Researcher: A phenylalanine on a target strand sits amid the binder's helix and strand side chains. The target is the Cache domain of Bacillus subtilis methyl-accepting chemotaxis protein McpB: VTDPYVAASDGSMVITIAQELKDGSGVVAMDITIDKLLEQMKQIKVGKEGYAFIATKNKTYVAHKNHKAGEKLSGDW

The starting minibinder has 88 residues: SRRAQAFAEAAAAAHGGGATVTPLPPEESRERFRMIAERLARDGSIRMRLKGRLSPEERRRLLREAFPRLRRRLLRAFEPLFMFIVRQ

Modelled complex:
């Protein structure tokens, strides 16, 4: 699972990657907050005022400093 | 690709002018995602959750092997994503 969603405990959006164990005994999941992803994106230098952002091929923002995760660019709200 | 370029053009238009939005080429985008995954794993920004019943050996194995596998799994999670550069 790669789509962002809001984590209930603190209201933060996260990307979750989960895998069931082979014997069905449980699930291992990894969470990355969108804020942490944005921190890493800031380290990509684009001139003095530029920046980088991440979106899906379905025209949905994932990590953008001015747009919420899940916000669509086209197709209107 | 054409989809990434179309998104970039629409994002530049929505920005209101004065900005250029360009998709990173696929190889460069993949390398940037790889670096991000490595940094997130290294600095402890990935929160692990274990749910369900795990044998002591499975728990220990997952913890012991977490860092090498995190990059690969994160890269798979990033695969459907595009990275864009905005210049103003």
């Amino acid at each position: 699972v790669t789509d962002p969603y809001v984590a209930a405990s603190d209201g933060s959006m996260v990307i979750t990657i989960a895998q069931e164990l082979k014997d069905g005994s449980g699930v291992v999941a990894m969470d990355i907050t969108i804020d942490k992803l944005l921190e890493q994106m800031k380290q990509i230098k684009v001139g003095k005022e530029g920046y980088a952002f991440i979106a899906t091929k379905n025209k949905t923002y994932v990590a953008h400093k001015n747009h919420k995760a899940g916000e669509k660019l086209s197709g209107d709200w | 690709s054409r989809r990434a370029q179309a998104f970039a053009e629409a994002a530049a238009a929505a920005h209101g002018g004065g900005a250029t939005v360009t998709p990173l080429p696929p190889e460069e985008s993949r390398e940037r995602f790889r670096m991000i995954a490595e940094r997130l794993a290294r600095d402890g920004s990935i929160r692990m959750r274990l749910k369900g019943r795990l044998s002591p050996e499975e728990r220990r194995r997952l913890l012991r092997e977490a860092f090498p596998r995190l990059r690969r799994r994160l890269l798979r999670a990033f695969e459907p994503l595009f990275m864009f550069i905005v210049r103003q």

Modeller: All structures and binding effects here are computed predictions, not measurements. The binder's second and third strands pair with target strands, the third alongside that phenylalanine, Phe53, while its helices cover the nearby surface. Each variant is built on and compared with the best design so far.

Researcher: What happens with the binder substitutions Arg3 to Glu and Phe33 to Tyr in helices, plus Ile46 to Leu and Leu81 to Asn in loops?

Modeller: They are predicted to impair binding severely. Originally, Phe33 and Leu81 meet target Ile54, so added polarity may spoil a hydrophobic patch, but the variant's placement is too uncertain to tell.

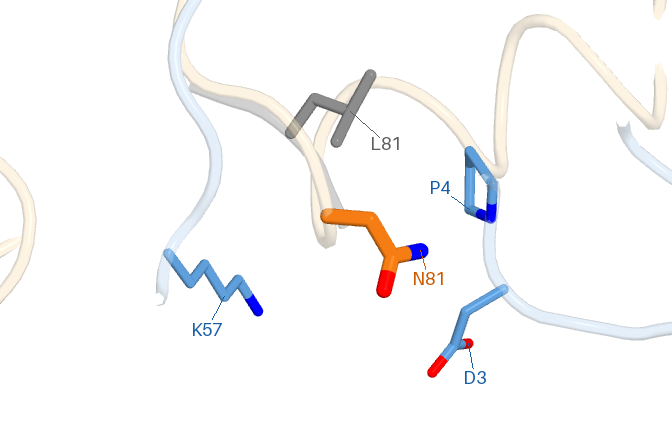
Leu81 to Asn, with the old binder overlaid on the new pose, shows the old side chain gray, the new orange, and target Asp3, Pro4 and Lys57 blue. Here and below, any dashes link polar atoms that lie close in one sampled model; the text counts only contacts that most of the models share.

Researcher: And Ala11 to Ser with Arg32 to Tyr, in the first and second helices?

Modeller: The predicted effect is neutral. Ser11 gains a hydrogen bond to target Tyr61, and Tyr32 reaches target Val46 as well as Ile44. Lost second-helix contacts with target Gln40 and Gln43 may offset this.

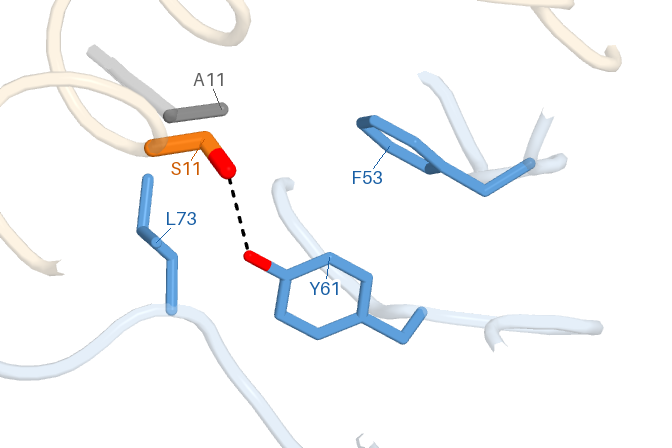
Ala11 to Ser is shown beside target Phe53, Tyr61 and Leu73.

Researcher: What about Arg39 to Ser and Asp43 to Thr, in the second helix?

Modeller: Predicted binding stays about level. Ser39 hydrogen-bonds to target Gln40, perhaps replacing arginine's bond to target Gln43. Binder position 43 has little contact to lose.

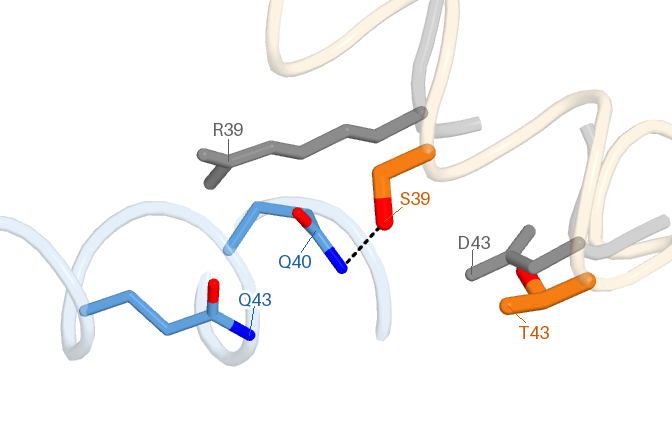
Arg39 to Ser and Asp43 to Thr appear with target Gln40 and Gln43.

Researcher: Arg3 to Ala, with Arg49 to Lys in the second strand?

Modeller: The predicted effect is probably negative. Lysine preserves the salt bridge to target Asp31, and binder position 3 remains peripheral. Binder Met48 and Arg73 lose contact with target Met30, but that also happens in the preceding neutral variant, so the cause is unclear.

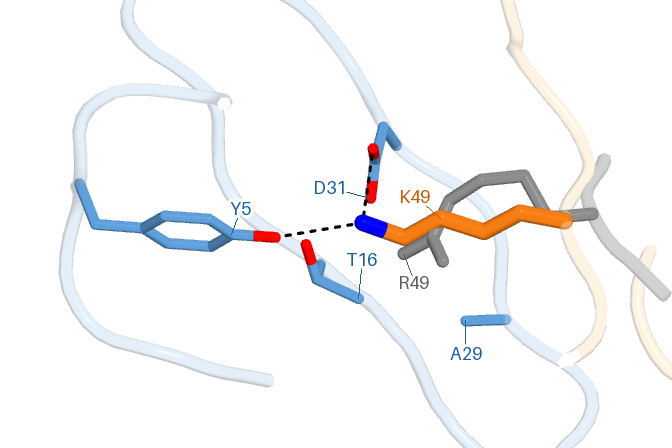
Arg49 to Lys is drawn with target Tyr5, Thr16, Ala29 and Asp31.

Researcher: Arg47 to Leu and Ile85 to Leu, on the pairing strands?

Modeller: Binding is predicted to change little. Leu47 retains the backbone hydrogen bond to target Asp31, which needs no charged side chain. Leu85, like isoleucine, rests against target Val46 and Ala52.

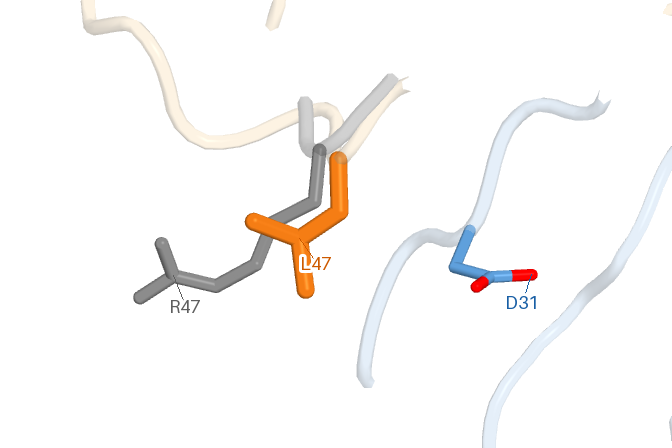
Arg47 to Leu appears beside target Asp31.

Researcher: Arg53 to His in a loop, with Arg73 to Met in the third helix?

Modeller: The predicted effect is neutral. Hydrogen bonds to target Ser25 and Gln19 disappear, suggesting they are dispensable, while Met73 maintains contact with target Met30.

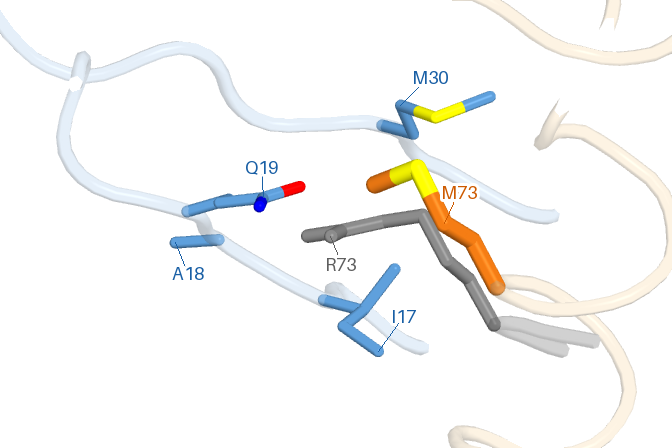
Arg73 to Met is shown with target Ile17, Ala18, Gln19 and Met30.

Researcher: Ile46 to Leu, with Pro80 to Arg at the end of the third helix?

Modeller: This pair is predicted to improve binding and becomes the best design so far. Leu46 keeps target Met30 and adds Ile32, perhaps because it branches farther from the backbone. Arg80 forms a salt bridge with target Asp3, which proline cannot. Either could supply the gain.

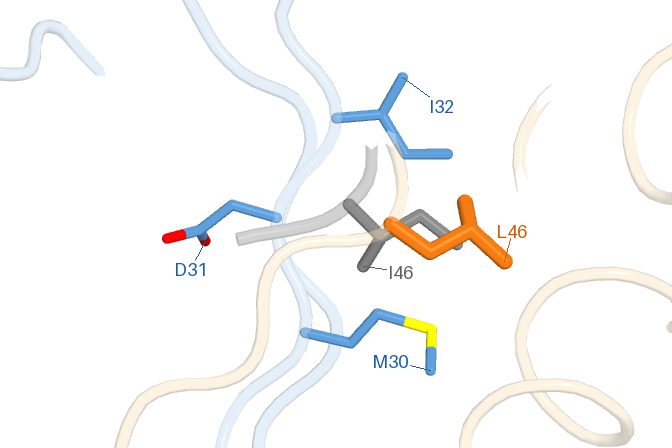
Ile46 to Leu appears with target Met30, Asp31 and Ile32.

Researcher: Phe82 to Tyr and Phe84 to Met, in the third strand?

Modeller: Predicted binding is essentially unchanged. Backbone pairing with target Ala55 and Phe53 persists, and methionine still lies against the Phe53 ring, so binder position 84 apparently need not be aromatic.

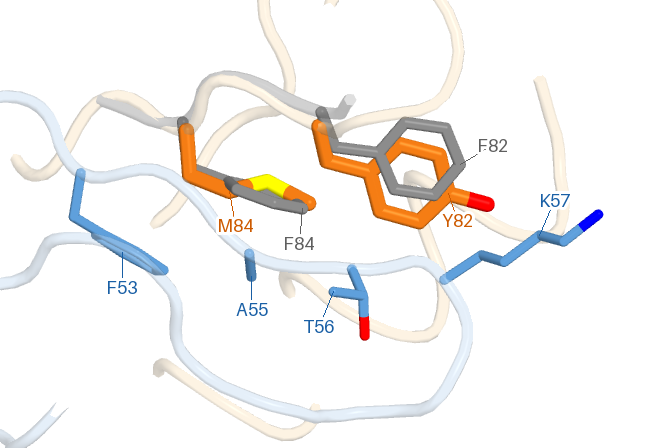
Phe82 to Tyr and Phe84 to Met are drawn with target Phe53, Ala55, Thr56 and Lys57.

Researcher: And Phe82 to Tyr with Ala13 to Arg, in the first helix?

Modeller: The predicted effect is again neutral. Arg13 only grazes target Trp77, and Tyr82 leans on target Lys57 as phenylalanine does.

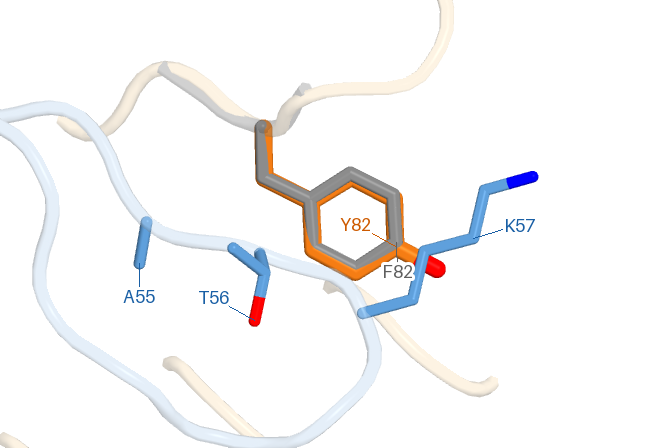
Phe82 to Tyr is shown beside target Ala55, Thr56 and Lys57.

Researcher: What of the neighbours Phe84 to Tyr and Ile85 to Arg?

Modeller: They leave predicted binding much the same. Tyr84 stays against target Phe53. Arg85 gives up target Ala52 but hydrogen-bonds to the backbone of target Val46 and Glu49, possibly an even trade.

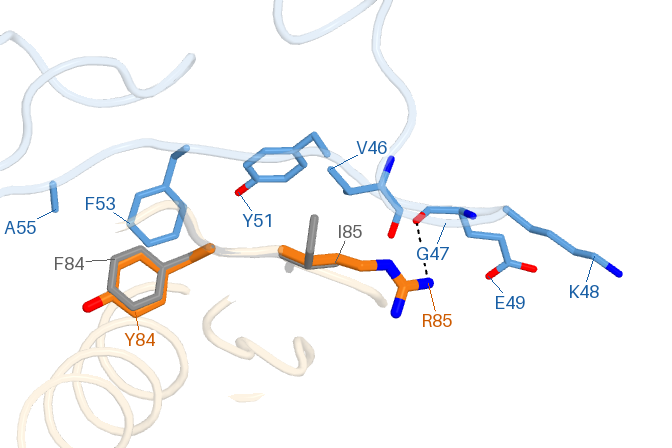
Phe84 to Tyr and Ile85 to Arg appear with target Val46, Glu49, Tyr51 and Phe53.

Researcher: Phe84 to Tyr with Leu50 to Ile, in the second strand?

Modeller: The predicted effect is negligible. Both keep their partners, target Phe53 and Val28 respectively, as expected of similar side chains.

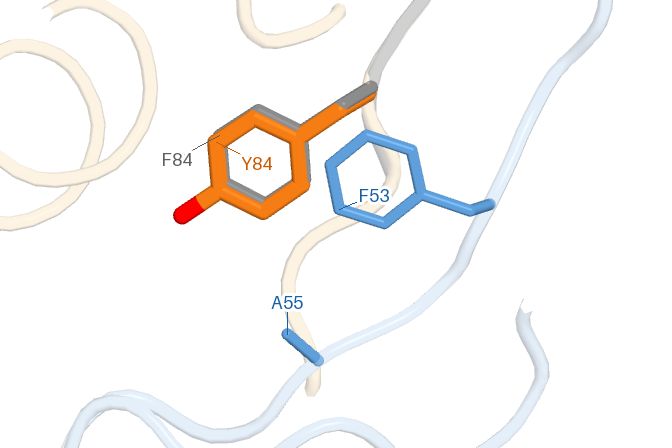
Phe84 to Tyr is drawn beside target Phe53 and Ala55.

Researcher: Ala10 to Asp in the first helix, with Phe82 to Arg?

Modeller: This variant is predicted to impair binding. Asp10 gains a salt bridge to target Lys59, but Arg82 loses the ring's contact with target Lys57. A positive charge may suit that lysine poorly, or aspartate may be costly to bury against target Leu73.

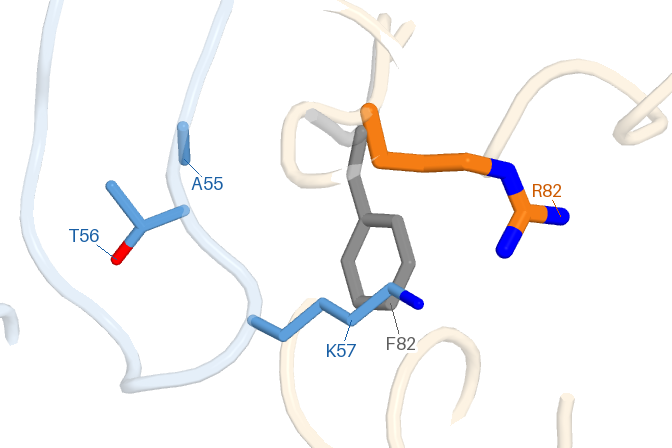
Phe82 to Arg appears with target Ala55, Thr56 and Lys57.

Researcher: Arg73 to Gln and Phe84 to Ile?

Modeller: The predicted effect is neutral. The shorter Gln73 largely withdraws from target Val1, Ile17 and the Ala18 backbone. Ile84 preserves both pairing and side-chain contact with target Phe53.

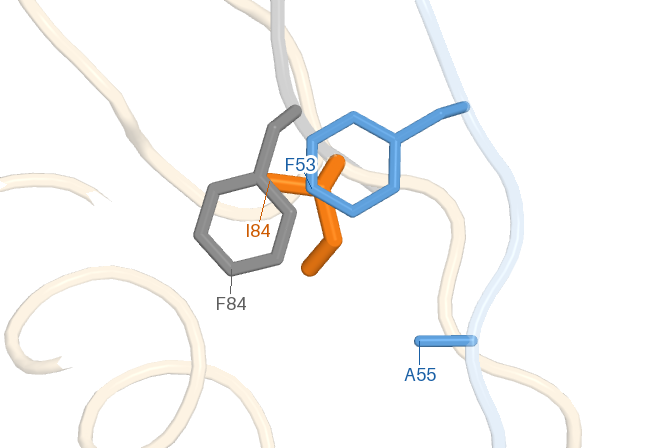
Phe84 to Ile is shown with target Phe53 and Ala55.

Researcher: Ala11 to Ser and Ala14 to Glu in the first helix, plus Leu81 to Met and Phe82 to Tyr?

Modeller: The predicted effect is slightly positive, and all four carry forward. Where the alanines make little contact, Ser11 hydrogen-bonds to target Tyr61, and Glu14 to target Tyr61 and His67. Met81 keeps target Ile54 and exchanges Thr56 for the more hydrophobic Val62. Ser11 and Tyr82 also occur in neutral variants, hinting at Glu14 or Met81 without isolating either.

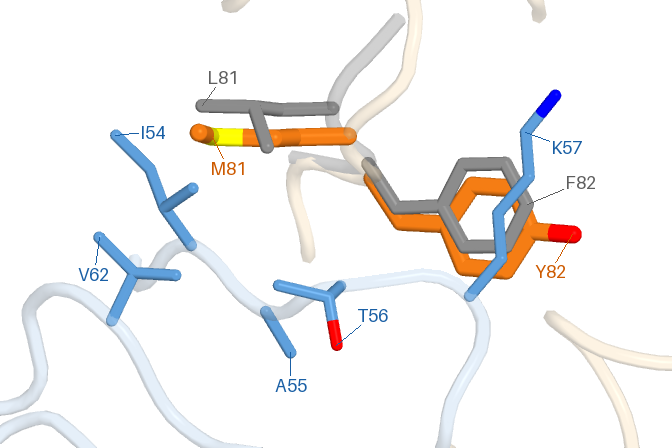
Leu81 to Met and Phe82 to Tyr appear with target Ile54, Thr56, Lys57 and Val62.

Researcher: His15 to Tyr, Ile36 to Asn and Arg71 to Ile, one per helix, together with Arg47 to Lys?

Modeller: The predicted effect is negative. Tyr15 and Lys47 retain hydrogen bonds to target Tyr51 and Asp31, and Ile71 settles against target Met30. However, polar Asn36 pulls away from target Gln40, and binder Glu14 loses its bond to target Tyr61. Those losses may be responsible.

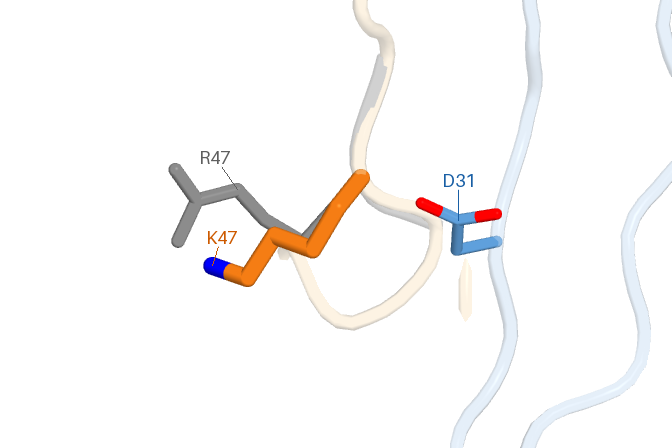
Arg47 to Lys is drawn beside target Asp31.

Researcher: Lys51 to Thr in the second strand, with Ala66 to Tyr in the third helix?

Modeller: Predicted binding hardly moves. Thr51 still pairs with target Val27, and the larger Tyr66 extends beyond target Val28 to Gln19, Leu21 and the Lys22 backbone. Hydrogen bonds lost elsewhere, to target Tyr61 and Gln19, may cancel the benefit.

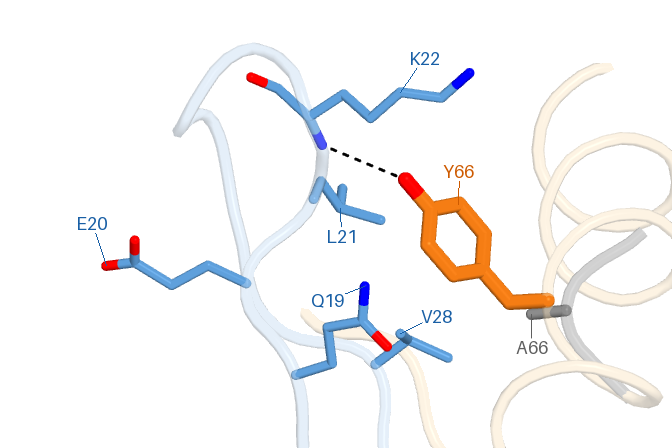
Ala66 to Tyr is shown with target Gln19, Leu21, Lys22 and Val28.

Researcher: Phe7 to Met in the first helix, with Leu46 to Met?

Modeller: These are predicted to improve binding, and both are kept. Met7 retains target Lys59 and Leu73 but drops Phe53, Ala55 and Tyr61, while Met46 still meets target Met30 and Ile32. Binder Arg3 now engages target Lys57, and binder Leu74 reaches target Ile32. Flexible methionines may let the helices settle, though the contacts don't clearly explain the gain.

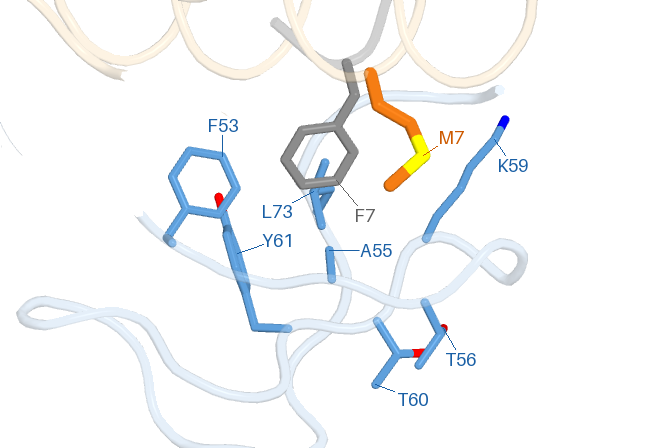
Phe7 to Met appears with target Phe53, Ala55, Lys59, Tyr61 and Leu73.

Researcher: Which design is best overall?

Modeller: That variant, predicted to bind far better than the start. It carries Phe7 to Met, Ala11 to Ser, Ala14 to Glu, Ile46 to Met, Pro80 to Arg, Leu81 to Met and Phe82 to Tyr: SRRAQAMAEASAAEHGGGATVTPLPPEESRERFRMIAERLARDGSMRMRLKGRLSPEERRRLLREAFPRLRRRLLRAFERMYMFIVRQ

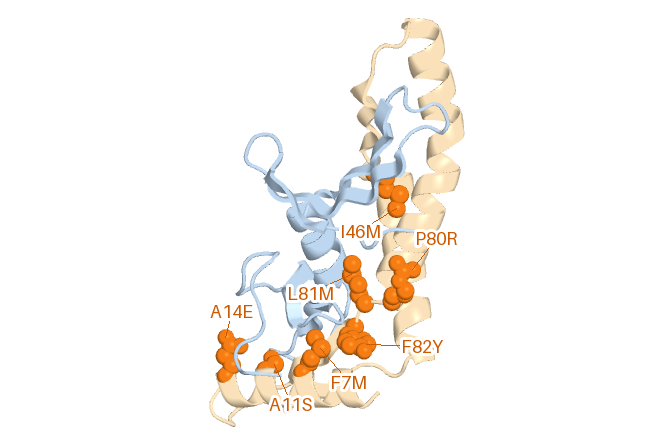
The final complex shows the target pale blue, the binder pale orange, and side chains differing from the start as orange spheres.

Researcher: What does this target want from a binder?

Modeller: The predictions favor backbone pairing along both target strands: binder positions 47, 49 and 51 with target Asp31, Ala29 and Val27, and positions 82, 84 and 86 with target Ala55, Phe53 and Tyr51.

Around that frame, they favor hydrophobic side chains: methionine or leucine at binder position 46 against target Met30 and Ile32, and at 81 against target Ile54, with methionine at 7 against target Leu73. Binder position 82 suits an aromatic ring, while 84 accepts Phe, Tyr, Met or Ile. Favored polar partners are binder Arg80 for target Asp3, Glu14 for target Tyr61 and His67, and Arg49 for target Asp31.

The predictions argue against added polarity at binder positions 33, 36 and 81, or charge at 10 and 82, although these substitutions all come in combinations, so individual blame is uncertain. Extra hydrogen bonds alone often leave predicted binding unchanged.